# A minibinder against the C-terminal loop and helices of a DUF3158 protein

The most distinctive residue of this site is a phenylalanine flanked by methionine and proline, on a long loop near the target's C terminus. The target is a DUF3158 family protein from Comamonadaceae, and the binder is a helical protein of 66 residues. Nothing here was measured: structures and outcomes alike come from computational prediction.

Target: MKGERMKGSVEKGLAKPIGSEHAVNHVLWARRAAEDQACQNRIDAKALTGRGTLAHLRQQVATLDAAVLDMRELAAKSKSVIGLRAYLVVHQRSHSGYMFLRWRERSSSRHLPWEEAERLDHGSRQLNEWCRSASRLAQEINARHLSAREAIKRIRDQVDQSEPFMFPRSPISV

Starting binder: DEELIEEIARFAGVTPEEVREFLRRNPSRSITDMLFSLFFIASGFLEDGGMSPEEARRALRELIRQ

In silico complex, binder last:
Amino acid sequence: MKGERMKGSVEKGLAKPIGSEHAVNHVLWARRAAEDQACQNRIDAKALTGRGTLAHLRQQVATLDAAVLDMRELAAKSKSVIGLRAYLVVHQRSHSGYMFLRWRERSSSRHLPWEEAERLDHGSRQLNEWCRSASRLAQEINARHLSAREAIKRIRDQVDQSEPFMFPRSPISV
Amino acid sequence: DEELIEEIARFAGVTPEEVREFLRRNPSRSITDMLFSLFFIASGFLEDGGMSPEEARRALRELIRQ
């Protein structure tokens, strides 16, 4: 006995645009409220959660990618500014994919704490102002990257606590 | 299935060992269902109007490397 004997319902749901699916769901649920309300509510909530979860994941991954590109661009710019005594590098932690900008001293390649780098005298007001602005921007970019990574971790943790079969079914399915 | 692990790795641009480590660390059925859903969207095997194959591929990579 295949419980999906009326896969026509699944087939109908599979073929429908997302907007049409929401409208149809509201009508159907209004007509069956008393008998199947709890079951229908769970099915609708599960489907919405799965699609919403993928949309949220998509947004966070896009943010993460944009932050990494911004890191690389700012690091390259800092290396091209003639006269700076420090430059930004993109550092990647070991195996986690966690990345961040940090300062290095040009003469020694020594890592500079944020406060030390921001107080460096580069010999001109323009260079000193550029460095402080770049330092603020670097820290903002790092925060965006970290926030996106933490959001992806929270998505994973929430999915781990969820009931199975929230996500679109595969034709190959398990 | 080792063949499936290798295909996921190829699409995500990660090593098969990274995929195996992810699956070992995340044994829940719900997590693996999300992973496979992303893989099927990335491979074009499943159509999803809210996520392109390219977006699914990037999501797959970032999820595995968490």

That phenylalanine is the target's F167. At the start, the binder's helix 3 lies along this loop and reaches the target's helical residues L54, L57 and V159, while helix 4 meets its charged R58, D65 and R149. Each mutant is compared with the parent, the best design so far.

## The target's loop and the binder's C terminus

Within the binder, S30L+L46M+D48M sharply decreases predicted affinity. Binder S30 hydrogen-bonds to the backbone of target S162 and E163, whereas leucine can only rest against them. M46 keeps target P168 but lets go of R169 and P171, and M48 gains packing around target L54 and F167. The pose shifts, costing binder D33, S37 and R61 their polar contacts. These losses may outweigh the new packing, though no single mutation can be blamed.

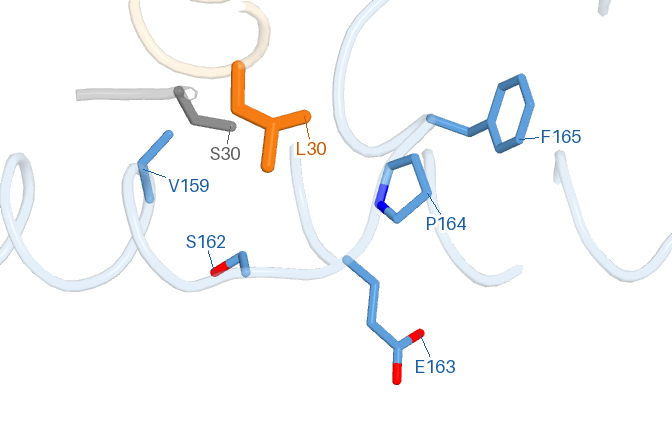
S30L beside target V159 and S162 to F165, with the old side chain gray, the new one orange and target residues blue. Throughout, dashed lines are the polar contacts of just the one model drawn; only those that persist from model to model count as bonds in the text.

Owing to Q66Y, the modelled complex weakens greatly. The binder's last residue leaves target I152 and K153 for S96, G97 and R149, with hydrogen bonds to G97 and R156. The pose shifts, and binder D33 gains a salt bridge to target R169. These contacts do not explain the loss.

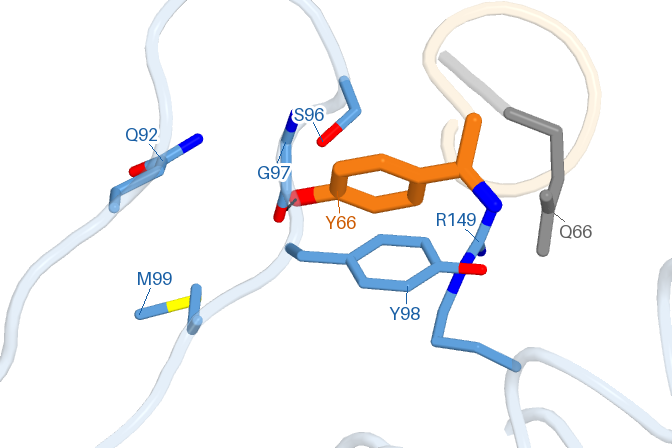
Q66Y near target S96, G97 and R149, with the parent laid onto the mutant's pose.

## Helix 3 and its flanking contacts

Predicted binding after N26D+M34E+R61V is far worse than the parent's, and no reliable pose emerges. Binder N26 only grazes target R156, but M34 packs on target V159 and F167, and R61 pairs with target D65. A carboxylate in methionine's hydrophobic niche is a plausible culprit.

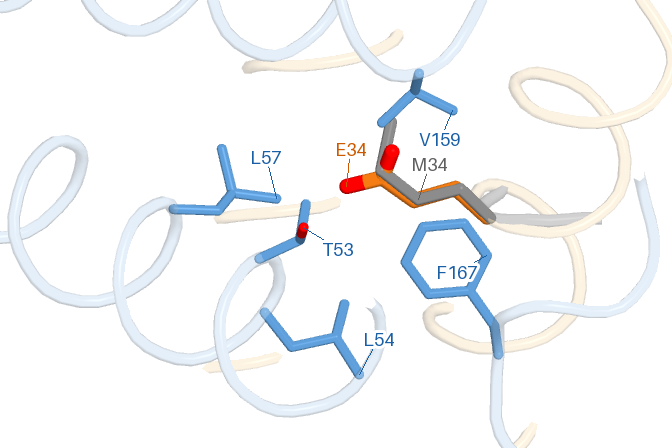
M34E overlaid on the parent's pose, among target L54, L57, V159 and F167.

Next is D33W+M34A+E55L: predicted affinity falls steeply, and the placement becomes uncertain. Tryptophan replaces an aspartate bonded to the backbone of target F165, alanine has little reach toward V159 and F167, and leucine cannot keep the salt bridge to target R58. Any of these could matter.

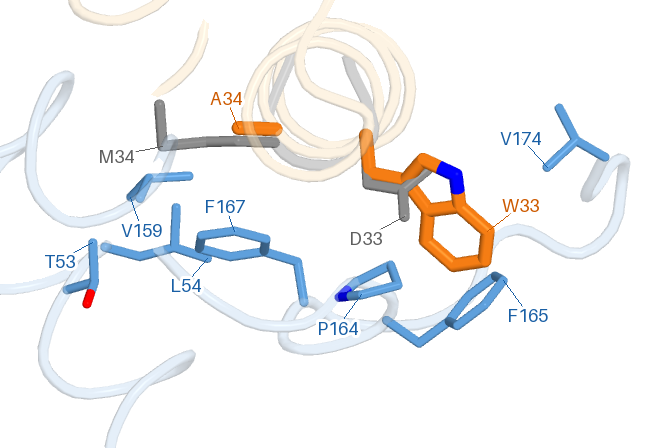
D33W and M34A overlaid on the parent's pose, near target V159, F165 and F167.

D33E+L46V+A59L is likely a much poorer binder than the parent, with no dependable pose. The mutations lengthen the side chain bonded to target F165, shorten the one covering P168, R169 and P171, and enlarge the one against L57. Each keeps its chemical class, so the trouble may be shape.

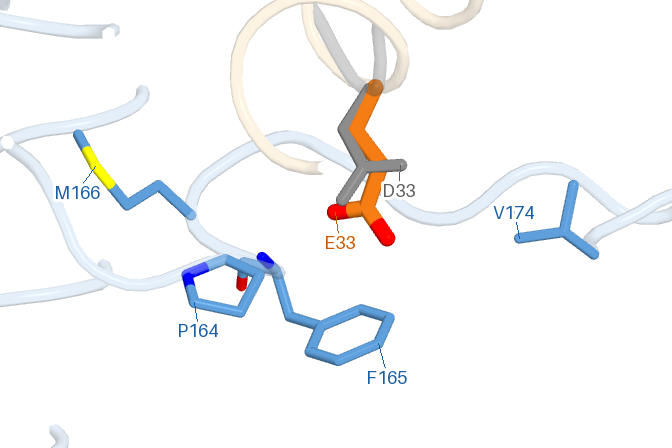
D33E overlaid on the parent's pose, beside target P164, F165, M166 and V174.

In predicted binding, F11L+I31P+M34I is severely impaired. The binder docks differently: P31 loses isoleucine's hold on target R156, V159 and D160, and I34 meets M166 instead of V159 and F167. Binder position 11 has no consistent contact either way. Proline may also distort the start of helix 3.

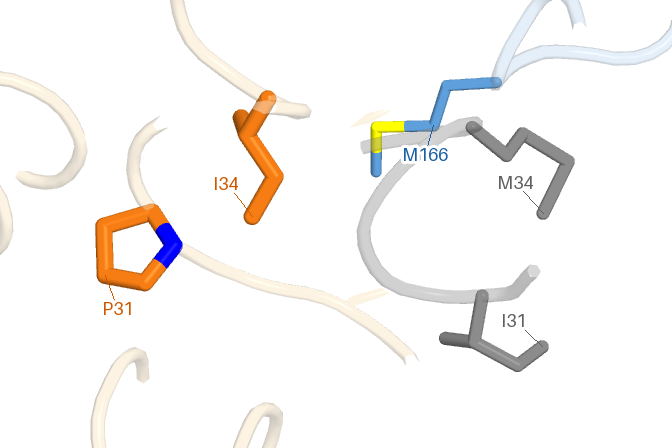
M34I and I31P with target M166, the parent laid onto the mutant's pose.

The F40L+F45Y+E62R combination greatly lowers predicted affinity and leaves the pose unresolved. The parent's two phenylalanines cover target S170, P171 and I172. Binder E62 sits near target D65 but pairs with R149, so reversing its charge could relieve one repulsion while creating another.

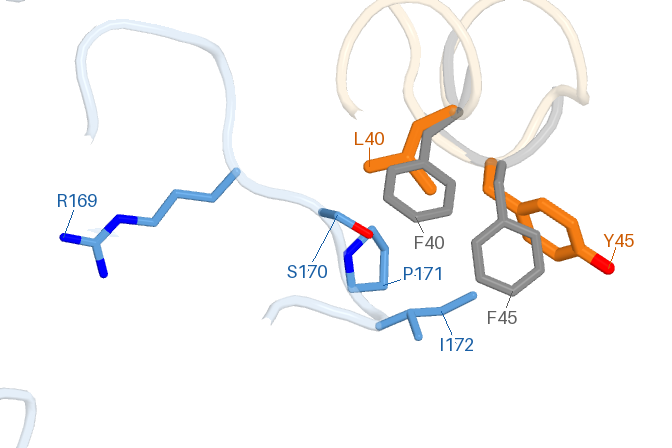
F45Y and F40L overlaid on the parent's pose, along target R169 to I172.

With R65L, the complex is predicted to weaken drastically, and no trustworthy pose remains. Binder R65 only brushes target S96, G97 and R149, so direct contacts hardly account for this.

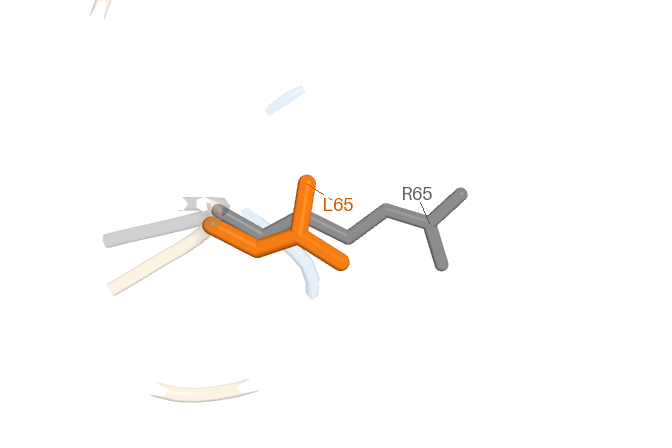
R65L overlaid on the parent's pose, with no target residue close enough to draw.

After I41V+F45Y+L46V, computed binding is far below the parent's, and the docking is uncertain. Binder I41 scarcely reaches target L54, while F45 and L46 cover the target's loop from P168 to I172. A new hydroxyl and a shorter side chain may spoil that fit, but neither is tested alone.

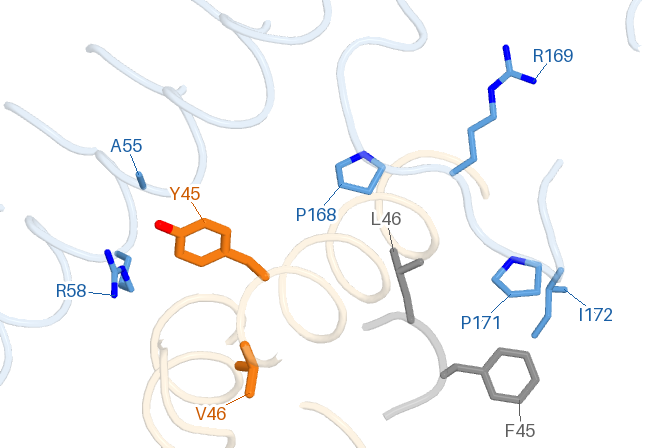
L46V and F45Y overlaid on the parent's pose, near target P168, R169, P171 and I172.

Next, L38N: predicted affinity worsens greatly, with no settled pose. Binder L38 nestles against target L54 and L57. An amide would find no hydrogen-bond partner in those side chains, which suggests this position needs to stay hydrophobic.

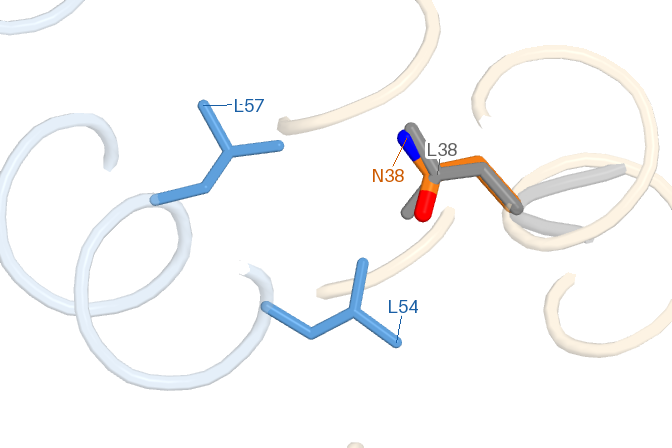
L38N overlaid on the parent's pose, against target L54 and L57.

S30Y+L38I+F40Y likely binds far more poorly than the parent and cannot be placed reliably. A bulky ring replaces the serine bonded to the target's loop backbone, the side chain against target L54 and L57 becomes beta-branched, and the ring near target I172 gains a hydroxyl. Their effects cannot be separated.

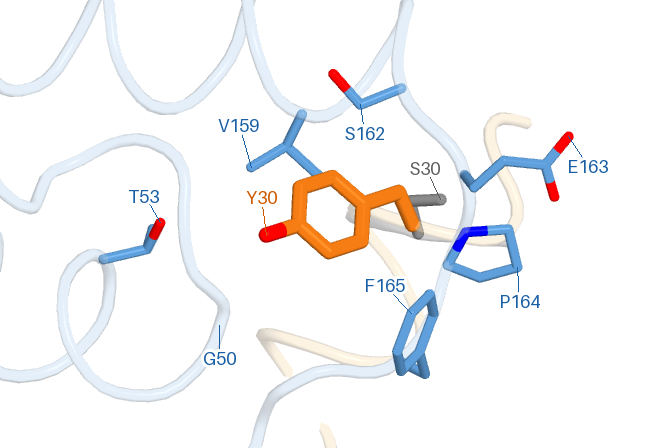
S30Y near target V159 and S162 to F165.

## Helix 4 and the start of helix 3

In terms of predicted binding, R61H is improved, and it becomes the parent. Binder R61 forms a salt bridge with target D65, whereas histidine makes no lasting contact. The pose shifts, and binder D33 also loses its bond to target F165. The contacts offer no reason for the gain, but that salt bridge appears dispensable.

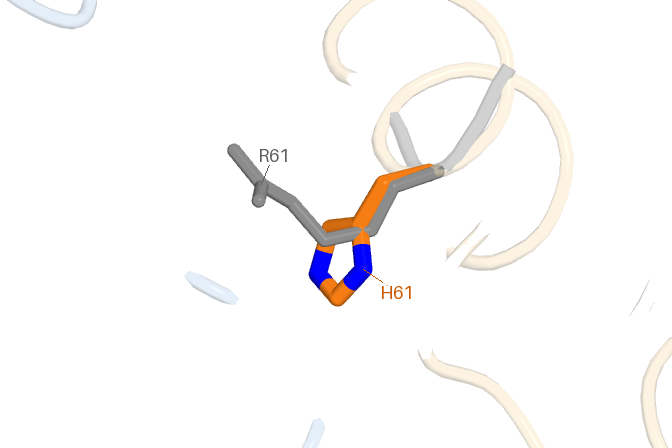
R61H with the parent laid onto the mutant's pose, and no target residue close enough to draw.

Within this parent, S30N sharply decreases predicted affinity and leaves no credible pose. Binder S30 packs on target V159 and bonds to the backbone of S162. Asparagine can also hydrogen-bond, but it is larger and may not fit in this setting.

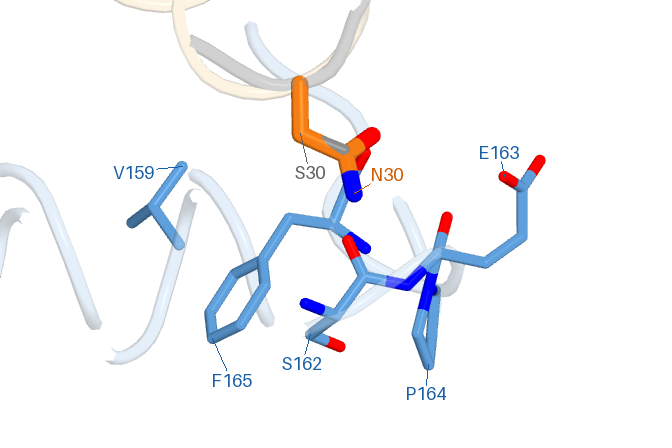
S30N overlaid on the parent's pose, beside target V159 and S162 to F165.

Owing to S30N+D48M+Q66Y, the modelled complex strengthens, and all three mutations are carried forward. Binder N30 now bonds to the backbone of target V159, S162, E163, F165 and M166. Where D48 only skimmed target R51 and P168, M48 packs on G50, R51, L54, F167 and P168. Y66 trades target R149 and R156 for H95, S96 and G97. As the pose shifts, binder L4 reaches target I172, while binder S37 and L46 release P168.

Each of these mutations has appeared in a losing mutant, S30N alone in this very parent. They probably depend on their context, perhaps because the shifted pose makes room for asparagine, and none can take the credit alone.

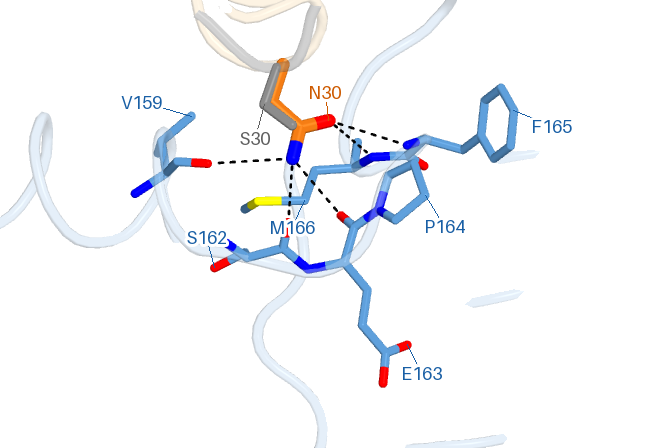
S30N with target V159 and S162 to M166, the parent laid onto the mutant's pose.

## Around the target's R156, I172 and L54

Predicted binding after F22T is on par with the parent's, so the parent stays. Binder F22 barely meets target R156, and threonine has no stable contact, so there seems little to lose. Binder E3 and L63 pick up target H22 and R156, respectively, without evident benefit.

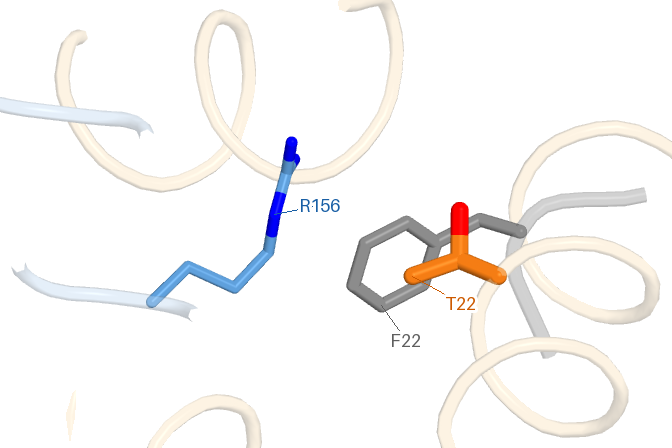
F22T near target R156.

Next is I31L: predicted affinity is maintained, and the mutation is not kept. Despite a shift in pose, leucine packs on the same target R156, V159 and D160 as isoleucine. Either aliphatic shape seems adequate.

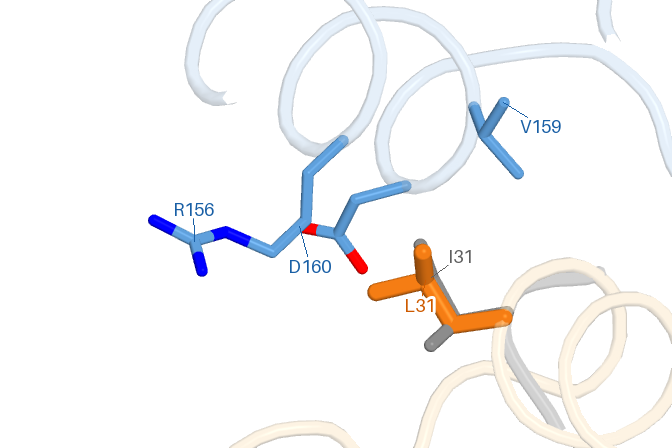
I31L against target R156, V159 and D160.

F11L+F36I+G49L is likely a far poorer binder than the parent, and its pose is undetermined. Binder F11 has no regular target contact, but F36 covers target S170 and I172, and G49 lies just off target R51, L54, A55 and R58. Losing the ring or crowding the glycine's loop could each be responsible.

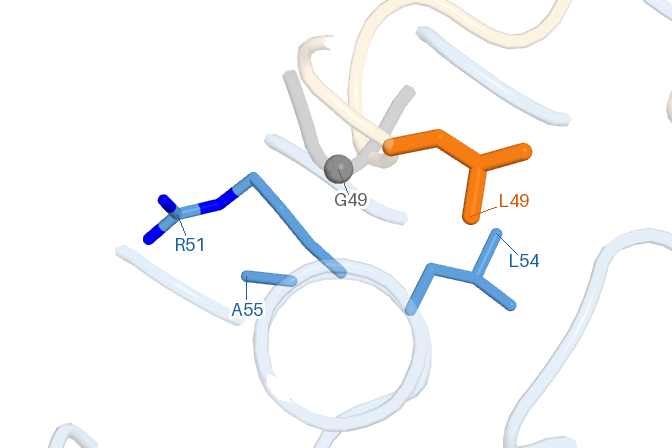
G49L overlaid on the parent's pose, near target R51, L54 and A55.

## The whole interface

The best design carries S30N+D48M+R61H+Q66Y. It is predicted to bind far better than the starting binder, with a confidently modelled interface.

Final binder: DEELIEEIARFAGVTPEEVREFLRRNPSRNITDMLFSLFFIASGFLEMGGMSPEEARRALHELIRY

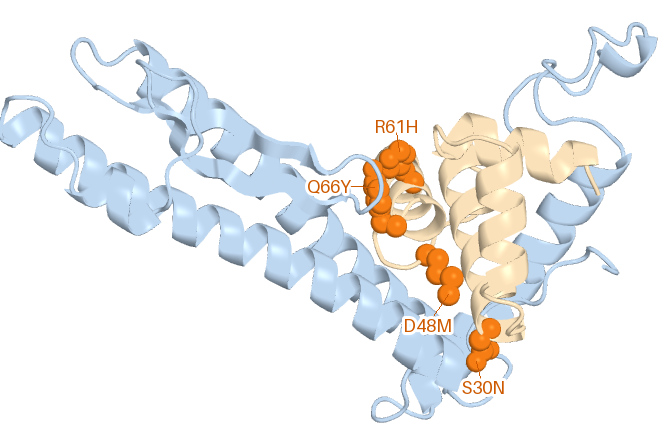
The final complex, with the target pale blue, the binder pale orange and the side chains that differ from the start as orange spheres.

The predictions favor hydrophobic cover over the target's L54, L57, V159 and F167, supplied by binder M34, L38, M48 and M51, with isoleucine or leucine at binder position 31. The target's loop backbone takes hydrogen bonds from binder R29, N30 and D33, and its I172 is covered by binder L4 and F36. Asparagine at 30 is favored only alongside M48 and Y66, the latter resting on target H95 to G97. At the charged edge, binder E55, R58 and E62 pair with target R58, D65 and R149, respectively, while histidine is preferred to arginine at binder position 61.

The clearest things to avoid are a polar residue at binder position 38, leucine at 65, and S30N or Q66Y introduced alone. With less certainty, because they come only in combinations, the predictions also disfavor a charged or tiny residue at 34, proline at 31, and leucine or tyrosine at 30.